# Stepwise Mutation of a Minibinder against NHP2-like Protein 1

The target was NHP2-like protein 1 from Andropogoneae, a member of a family known for binding structured RNA; the chain used may be one domain of it. The binder was a minibinder of 63 residues. Structures and outcomes alike were computed, not measured: a structure prediction model scored each interface, and each effect was read from the comparison of those scores.

Target sequence: MESVVNPKAYPLADAQLTMGILDIIQQAANYKQLKKGANEATKTLNRGISEFVVMAADTEPLEILLHLPLLAEDKNVPYVFVPSKQALGRACGVTRPVIACSVTSNEGSQLKLQIQGLKDSIEKLLI

Starting binder sequence: GEEEEDEELFEELKERFEYIFRKYGFNPDEDEEDISEEMYKELREVGDEFVALNRRRLRRRRR

Structure prediction before any mutation:
């Protein structure tokens, strides 16, 4: 009874990239550059303030998230799946699972270079 | 034409996702375990089409 990552969760971050993504999410929460939830992520994409979107590959059913990759492609915003909604929730600073979140723009942020570095890494998965 | 059938499909799928979420009043952050079989069937159909389309779009970008 082994878990298999849903192939619709594309692209999936490897372990090293996942660690970097979860770390920056935790910092983004502290700097108020994080919106938690699929609905909030949708809003950031529509408003043009999303730097990148992160989703959880173990969301069941995964199909409830698939409008986010579509909208991110439409808006030319990087997007990526990490393996665990529990880990994503902890990175977001909450005690519940989080199925998606959005790291938002802030020109004066201390995180600017780290965010750009992660965006570059995610974009390489999407070329 | 120059317009790919895939770009027309992309716009159609965008509208279908929005329609389904509106039709069922579904909040993915709160209603995950409350999805009806009817809604799931509609979402799965759109999701499958999007995944296939997006694979084609991404392959074209690499080339």
């Amino acid at each position: 009874m082994e878990s298999v990552v849903n192939p619709k969760a594309y692209p999936l971050a490897d372990a090293q990239l996942t660690m970097g993504i979860l770390d920056i999410i935790q910092q983004a929460a502290n700097y108020k550059q994080l919106k938690k939830g699929a609905n909030e992520a949708t809003k950031t994409l529509n408003r043009g303030i999303s730097e990148f979107v992160v989703m959880a590959a173990d969301t069941e059913p995964l199909e409830i998230l698939l409008h986010l990759p579509l909208l991110a492609e439409d808006k030319n915003v990087p997007y990526v799946f990490v393996p665990s909604k529990q880990a994503l929730g902890r990175a977001c600073g909450v005690t519940r699972p989080v199925i998606a979140c959005s790291v938002t723009s802030n020109e004066g942020s201390q995180l600017k270079l780290q965010i750009q570095g992660l965006k570059d890494s995610i974009e390489k998965l999407l070329i | 034409g120059e317009e790919e059938e895939d770009e027309e499909l992309f716009e159609e799928l965008k509208e279908r996702f929005e329609y389904i979420f509106r039709k069922y009043g579904f909040n993915p952050d709160e209603d995950e375990e409350d999805i009806s079989e009817e809604m799931y069937k509609e979402l799965r159909e759109v999701g499958d089409e999007f995944v296939a389309l997006n694979r084609r779009r991404l392959r074209r970008r690499r080339r």

The site on the target was largely helical. Its centre was a greasy strip containing Ile64, Leu66, Leu70 and Leu71, with His67 among them. Acidic Glu73 and Asp74 lay at one end, while Ala38, Asn39, Glu60, Pro61 and Lys85 bordered another part of the site. Lys8 and Tyr10 came from a loop. The starting binder placed Phe10, Phe17 and Phe21 of its helix 1 and Phe50 of its helix 2 on the greasy strip. Its connecting loop supplied Asp29 and Glu32 for polar contacts, and Arg57 paired with the target's Glu73. Each step below was compared with the baseline, the best design up to that point.

## 1. Glu18Phe/Glu33Gly

On the matter of Glu18Phe/Glu33Gly, binding was predicted to improve, and the double mutant became the baseline. Glu18, on helix 1, had made no steady contact with the target; Phe18 packed against the target's Thr42 and His67. Position 33, in the loop, was without steady contact before and after. The likely benefit was the exchange of an idle charge for an aromatic surface beside His67, although the two mutations were not separated.

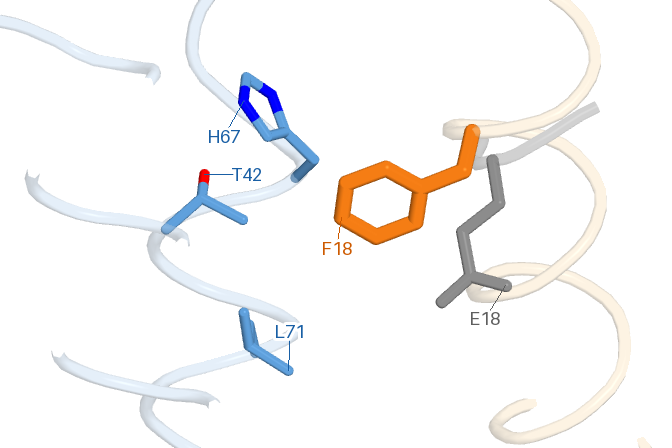
Close-up of Glu18Phe, with the old side chain in gray, the new one in orange and the target's Thr42, His67 and Leu71 in blue. Only one of the repeated predictions is pictured each time, with dashes for its possible hydrogen bonds; some don't hold up in repeat predictions, and the text doesn't count them.

## 2. Lys14Thr/Glu32Ala

The entry for Lys14Thr/Glu32Ala listed its predicted effect on binding as strongly unfavorable, and the baseline was kept. On helix 1, Lys14 had packed on the target's Leu70 and formed a salt bridge with Asp74; Thr14 did neither steadily. In the loop, Glu32 had paired with Lys85, and its side chain had hydrogen-bonded to the backbone of Glu60. Ala32 kept only a hydrogen bond from its own backbone to Lys85, plus packing on Pro97. Both replacements were uncharged, so the loss of two salt bridges probably contributed.

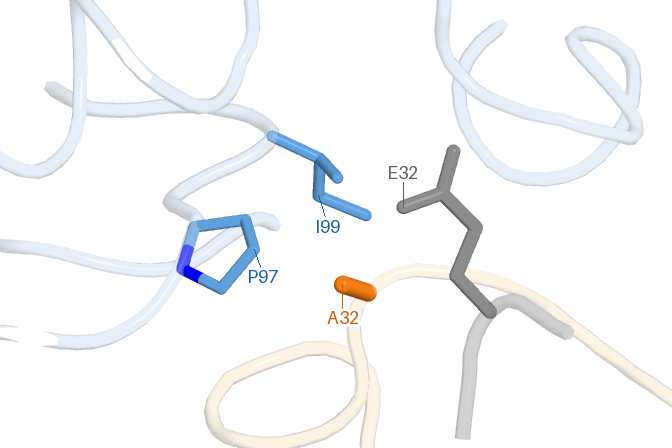
Close-up of Glu32Ala, with the old binder laid onto the new pose and the target's Pro97 and Ile99 drawn.

## 3. Asn54Lys/Arg57Met

With Asn54Lys/Arg57Met in place, the binder was predicted to underperform the baseline, which stayed unchanged. Both positions were on helix 2. Asn54 had hydrogen-bonded to the target's Tyr79, whereas Lys54 hydrogen-bonded to the backbone of Tyr10 instead. Arg57 had formed a salt bridge with Glu73; Met57 only packed against that residue. Methionine carries no charge to answer an acidic partner, which may account for part of the loss.

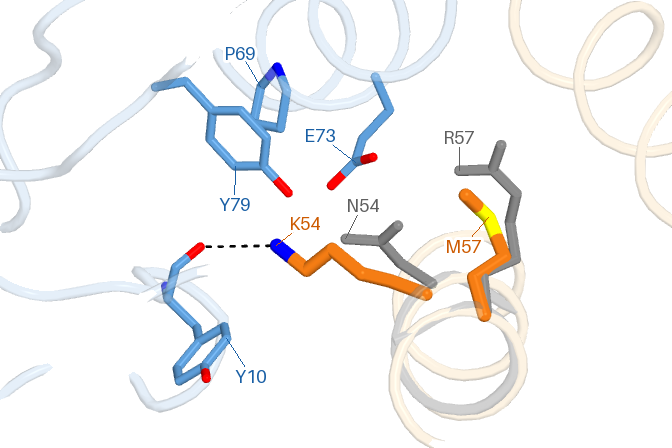
Close-up of Asn54Lys and Arg57Met with the target's Tyr10, Pro69, Glu73 and Tyr79.

## 4. Glu32Ala/Tyr40Arg

Against the target, the Glu32Ala/Tyr40Arg form was predicted to perform worse than the baseline and was set aside. Ala32 grazed Glu60, Pro61 and Ile64 of the target, without the salt bridge to Lys85 or the hydrogen bond to the backbone of Glu60 that Glu32 had made. At the start of helix 2, Arg40 packed on the target's Pro61 much as Tyr40 had. The binder's Leu43 also lost its packing on Ile64. The short, uncharged alanine was the more visible deficit, but the pair was tested only together.

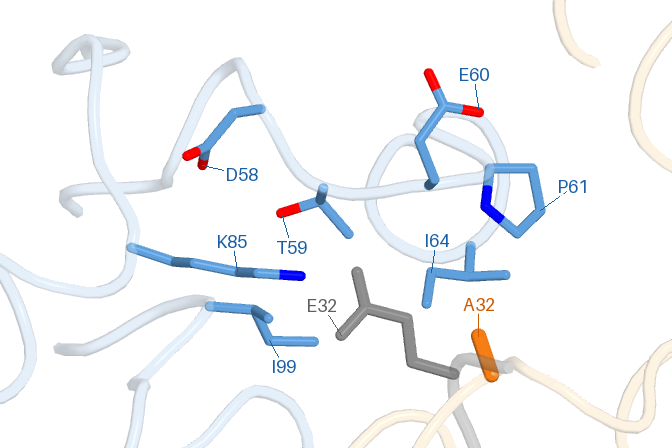
Close-up of Glu32Ala with the target's Asp58, Thr59, Glu60, Pro61, Ile64, Lys85 and Ile99.

## 5. Phe17Leu/Asn54Lys

On the matter of Phe17Leu/Asn54Lys, binding was predicted to improve, and this form became the baseline. On helix 1, Phe17 had covered the target's Leu66, His67 and Leu70; the smaller Leu17 kept only His67. On helix 2, Lys54 gave up the hydrogen bond to Tyr79, but gained one to the backbone of Tyr10 and packed on Leu70. Lysine's longer side chain may have allowed it to serve both neighbours. Which mutation produced the gain was not resolved.

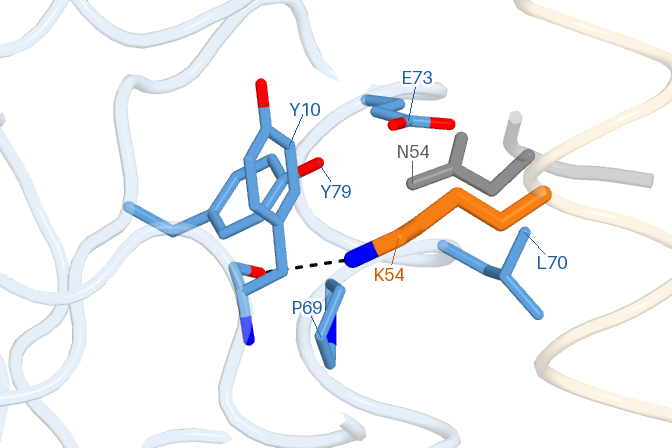
Close-up of Asn54Lys with the target's Tyr10, Pro69, Leu70, Glu73 and Tyr79.

## 6. Asp29Phe/Arg61Leu

The entry for Asp29Phe/Arg61Leu listed its predicted effect on binding as strongly unfavorable, so the baseline stood. In the loop, Asp29 had packed on Gly37 and Ala38 of the target and hydrogen-bonded to Asn39 and to the backbones of Ala38 and Asn39. Phe29 packed on Thr42, Lys43 and Asn46 instead, and the whole pose shifted. Arg61, near the end of helix 2, had only grazed Glu73, and Leu61 made no steady contact. Phenylalanine has no polar side-chain group with which to replace aspartate's hydrogen bonds, a probable part of the cost.

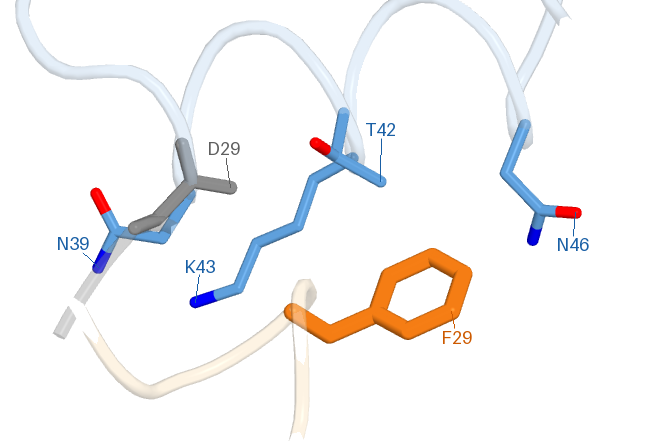
Close-up of Asp29Phe, with the old binder laid onto the new pose and the target's Asn39, Thr42, Lys43 and Asn46 drawn.

## 7. Glu7Leu/Phe50Arg

With Glu7Leu/Phe50Arg in place, the binder was predicted to fall far below the baseline, which was retained. Glu7, on helix 1, had sat near the target's Asp74, a pairing of like charges. Phe50, on helix 2, had packed on Leu66, His67 and Leu70. The mutant's modelled complex was too uncertain for its new contacts to be read. A charged arginine in place of a greasy ring on this strip was a plausible cause.

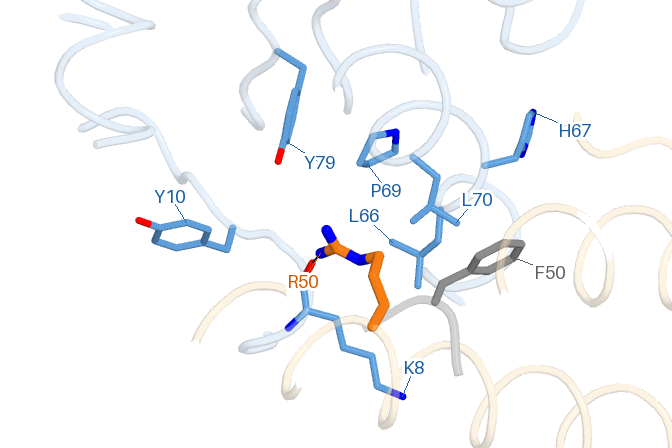
Close-up of Phe50Arg with the target's Lys8, Tyr10, Leu66, His67, Pro69, Leu70 and Tyr79.

## 8. Phe10Ile/Pro28Tyr/Arg57Tyr

Against the target, the Phe10Ile/Pro28Tyr/Arg57Tyr form was predicted to perform far worse than the baseline, which remained in force. Ile10 on helix 1 kept Leu70 and touched Asp74, but lost Leu71. In the loop, Tyr28 reached more of the target than Pro28 had, adding Ala38, Asn39 and His67 to Ile64 and hydrogen-bonding to the backbone of Ile64. On helix 2, Arg57 had formed salt bridges with Glu73 and Asp74 and hydrogen-bonded to the backbone of Leu70; Tyr57 kept packing and one hydrogen bond to Asp74. The missing positive charge may have outweighed the contacts gained at position 28.

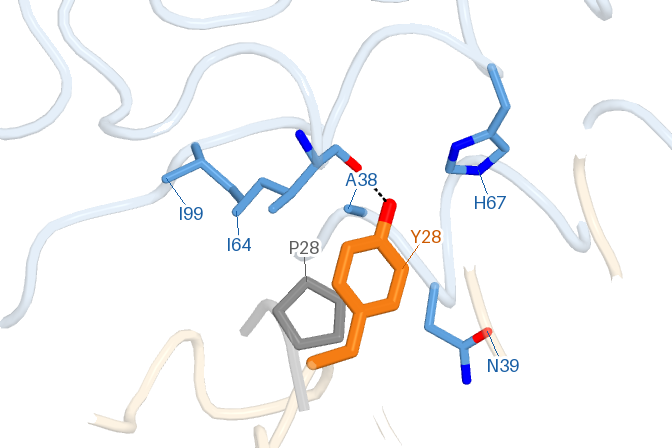
Close-up of Pro28Tyr with the target's Ala38, Asn39, Ile64, His67 and Ile99.

## 9. Glu7Asn/Arg57Trp

On the matter of Glu7Asn/Arg57Trp, binding was predicted to suffer, and the baseline did not change. Asn7 removed the like-charge approach to the target's Asp74 but made no steady contact of its own. Trp57 packed on Leu70 and Asp74, without the salt bridges and backbone hydrogen bond of Arg57. A large aromatic ring could supply surface there but no positive charge, which probably mattered beside two acids.

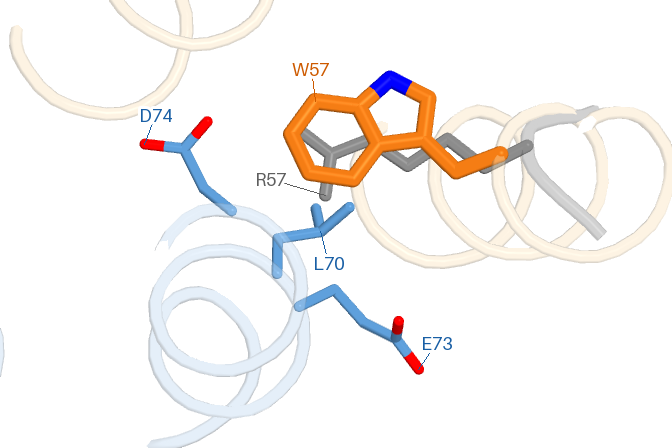
Close-up of Arg57Trp with the target's Leu70, Glu73 and Asp74.

## 10. Phe50Asn/Arg57Lys

The entry for Phe50Asn/Arg57Lys listed its predicted effect on binding as strongly unfavorable, and the baseline was kept. Phe50 had packed on the target's Leu66, His67 and Leu70, and Arg57 had held Glu73 and Asp74. No dependable arrangement emerged for the mutant, so neither new residue's contacts could be described. Asn50 was small and polar where the target is greasy, a likely weakness; Lys57 kept the positive charge, and its own effect remained unknown.

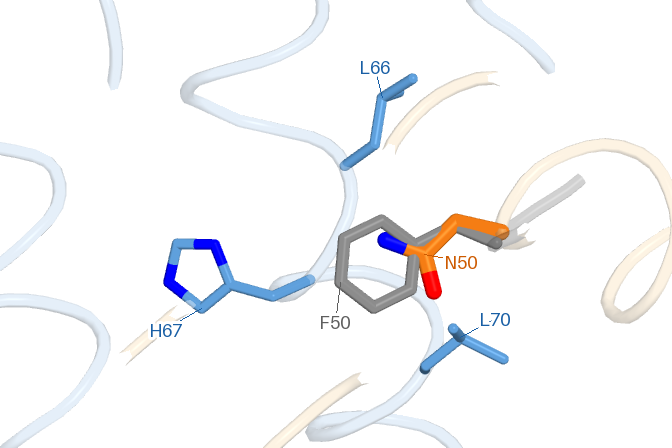
Close-up of Phe50Asn with the target's Leu66, His67 and Leu70.

## 11. Asp48His/Phe50Met

With Asp48His/Phe50Met in place, the binder was predicted to underperform the baseline, which carried on. Asp48, on helix 2, had formed a salt bridge with the target's Lys8, and His48 made no steady contact. Met50 still packed on His67 and Leu70, though no longer on Leu66. In the loop, Asp29 moved close to the target's Glu40, a like charge. Losing the negative charge opposite Lys8 was one probable cost.

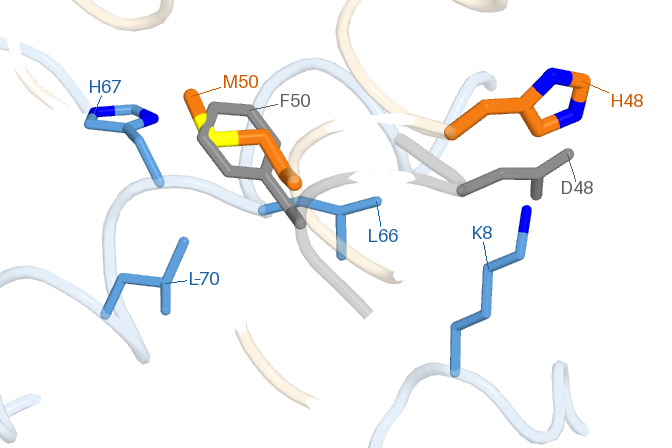
Close-up of Phe50Met and Asp48His with the target's Lys8, Leu66, His67 and Leu70.

## 12. Ile35Met/Tyr40Pro/Asp48Ser

Against the target, the Ile35Met/Tyr40Pro/Asp48Ser form was predicted to perform far worse than the baseline and was not adopted. Ile35 in the loop and Tyr40 on helix 2 had both packed on the target's Pro61. Met35 instead grazed Asn39 and His67, and Pro40 touched nothing steadily. Ser48 brushed Lys8, Glu63 and Leu66 without a salt bridge. The binder adopted a different pose, so the loss could not be assigned to one residue, though uncharged serine could not replace aspartate's pairing with Lys8.

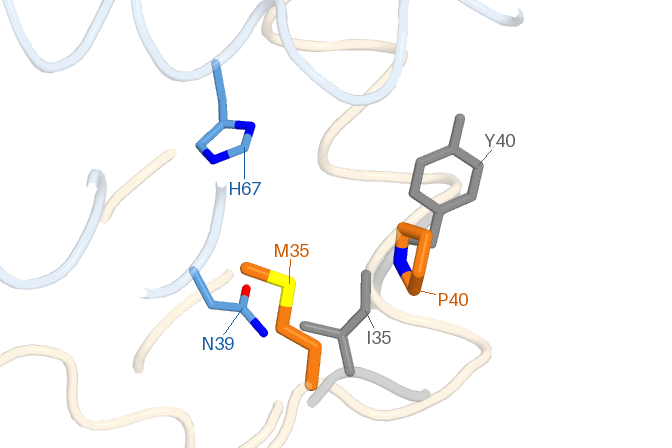
Close-up of Ile35Met and Tyr40Pro, with the old binder laid onto the new pose and the target's Asn39 and His67 drawn.

## 13. Gly1Ser/Tyr40Arg/Phe50Met

On the matter of Gly1Ser/Tyr40Arg/Phe50Met, binding was predicted to improve, and the triple mutant became the baseline. Position 1 had no steady contact before or after. Arg40 exchanged Tyr40's packing on the target's Pro61 for a salt bridge with Glu60. Met50 packed on Leu66, His67 and Leu70, just as Phe50 had. The new pairing of opposite charges at Glu60 was the clearest candidate for the gain, but the mutations were not isolated.

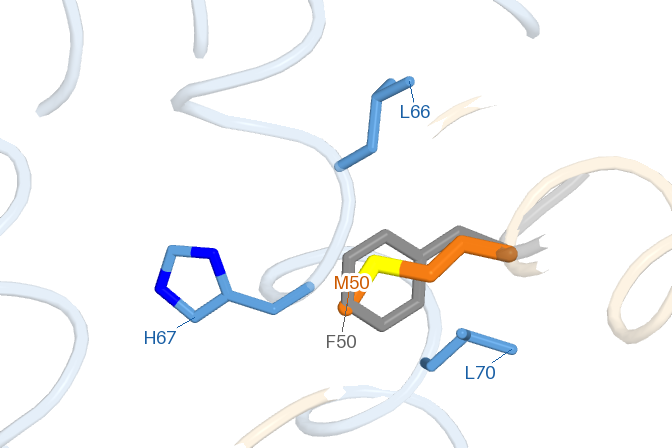
Close-up of Phe50Met with the target's Leu66, His67 and Leu70.

## 14. Glu37Pro/Val46Leu/Val51Leu

The entry for Glu37Pro/Val46Leu/Val51Leu listed its predicted effect on binding as unfavorable, leaving the baseline as it was. All three positions were on helix 2. Residues 37 and 46 had no steady target contact in either form, and Leu51 packed on the target's Lys8 as Val51 had. The losses lay elsewhere: Phe18 left His67, Glu32 left Thr59 and Leu43 left Ile64. The contacts at the mutated positions did not explain the result.

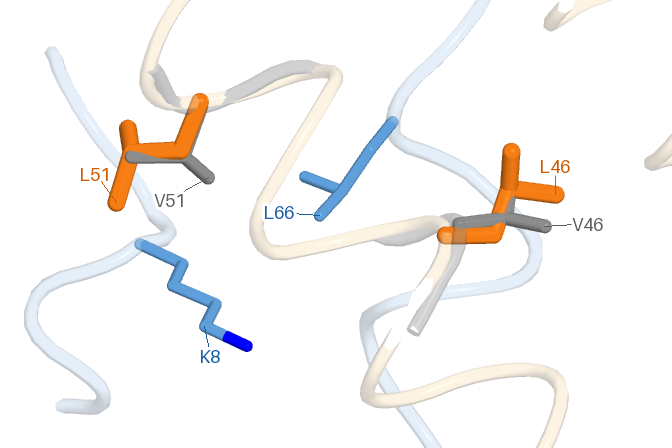
Close-up of Val51Leu and Val46Leu with the target's Lys8 and Leu66.

## 15. Glu11Arg/Asp48Glu/Val51Leu

With Glu11Arg/Asp48Glu/Val51Leu in place, the binder was predicted to underperform the baseline, which was retained. Position 11 on helix 1 made no steady contact in either form. Glu48 preserved the salt bridge with the target's Lys8, and Leu51 added Leu66 to its packing on Lys8. Away from these sites, Glu32 lost its hydrogen bond to the backbone of Glu60, and Pro28 lost Ala38. Why these distant contacts weakened was not evident from the model.

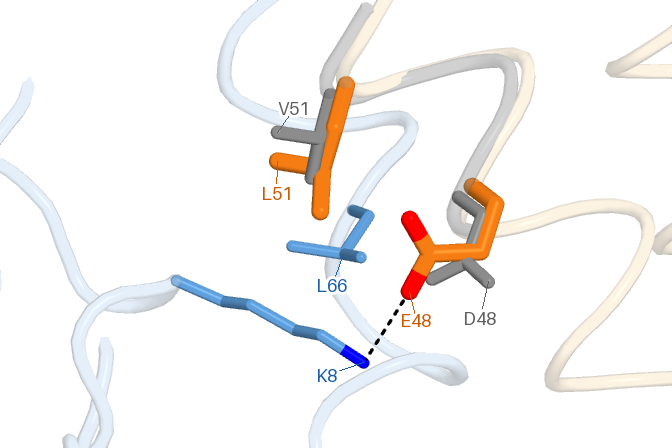
Close-up of Val51Leu and Asp48Glu with the target's Lys8 and Leu66.

## 16. Lys14Thr/Glu32Ala/Arg57Met

Against the target, the Lys14Thr/Glu32Ala/Arg57Met form was predicted to perform worse than the baseline, which again stood. Lys14 no longer had a steady contact to lose, and Thr14 only grazed His67. Glu32 had packed on Thr59, Glu60, Ile64, Lys85 and Ile99 of the target, besides its salt bridge with Lys85 and hydrogen bond to the backbone of Glu60; Ala32 kept none of this. Met57 merely brushed Leu70 and Glu73. The removal of charged side chains at 32 and 57 probably accounted for much of the loss.

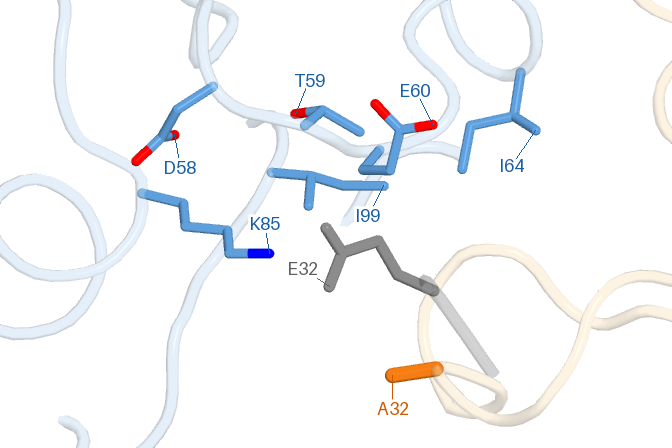
Close-up of Glu32Ala with the target's Asp58, Thr59, Glu60, Ile64, Lys85 and Ile99.

## The best design and what the target favored

The best design was the triple mutant of step 13, which also carried the mutations adopted in steps 1 and 5. It was predicted to bind far better than the starting binder.

Final binder sequence: SEEEEDEELFEELKERLFYIFRKYGFNPDEDEGDISEEMRKELREVGDEMVALKRRRLRRRRR

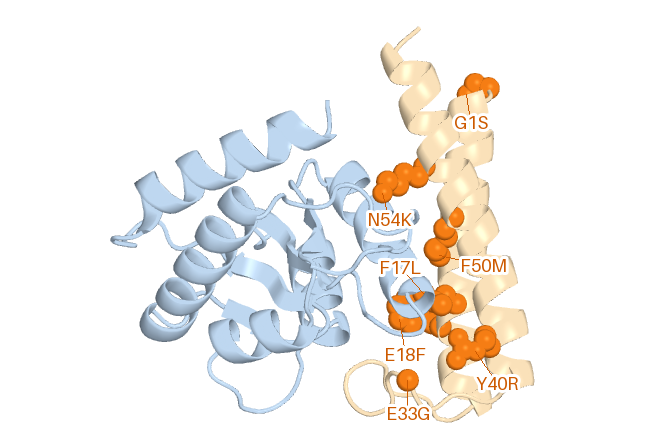
The whole final complex, with the target in pale blue, the binder in pale orange and the side chains that differ from the start as orange spheres.

The predictions favored a binder that covered the target's greasy strip and answered the charges around it. At position 50, facing Leu66, His67 and Leu70, they favored a greasy side chain: Phe and Met both appeared in successful designs, while the sets containing Arg or Asn fared far worse. Phe18 beside His67 and Lys54 near Tyr10 and Leu70 also belonged to improved designs, though each arrived with a partner.

Around the strip, charge mattered. Position 32 appeared to need an acid for Lys85 and the backbone of Glu60, since all three sets with Ala32 lost. Position 57 appeared to need arginine for Glu73 and Asp74: Met, Tyr, Trp and Lys all came in losing sets, though never alone. Arg40 suited Glu60 in the best design, but did not rescue the set that lacked Glu32. An acid at 48 paired with Lys8; His and Ser lost that pairing, while Glu kept it in a set that still lost. Asp29 made several hydrogen bonds around Asn39, and its only replacement, Phe, came with a large predicted loss.

The predictions therefore advised against polar or charged residues at position 50, and against uncharged ones at 32 and 57. Proline within helix 2 and Leu51 also appeared only in losing sets, but their own effects remained unsettled.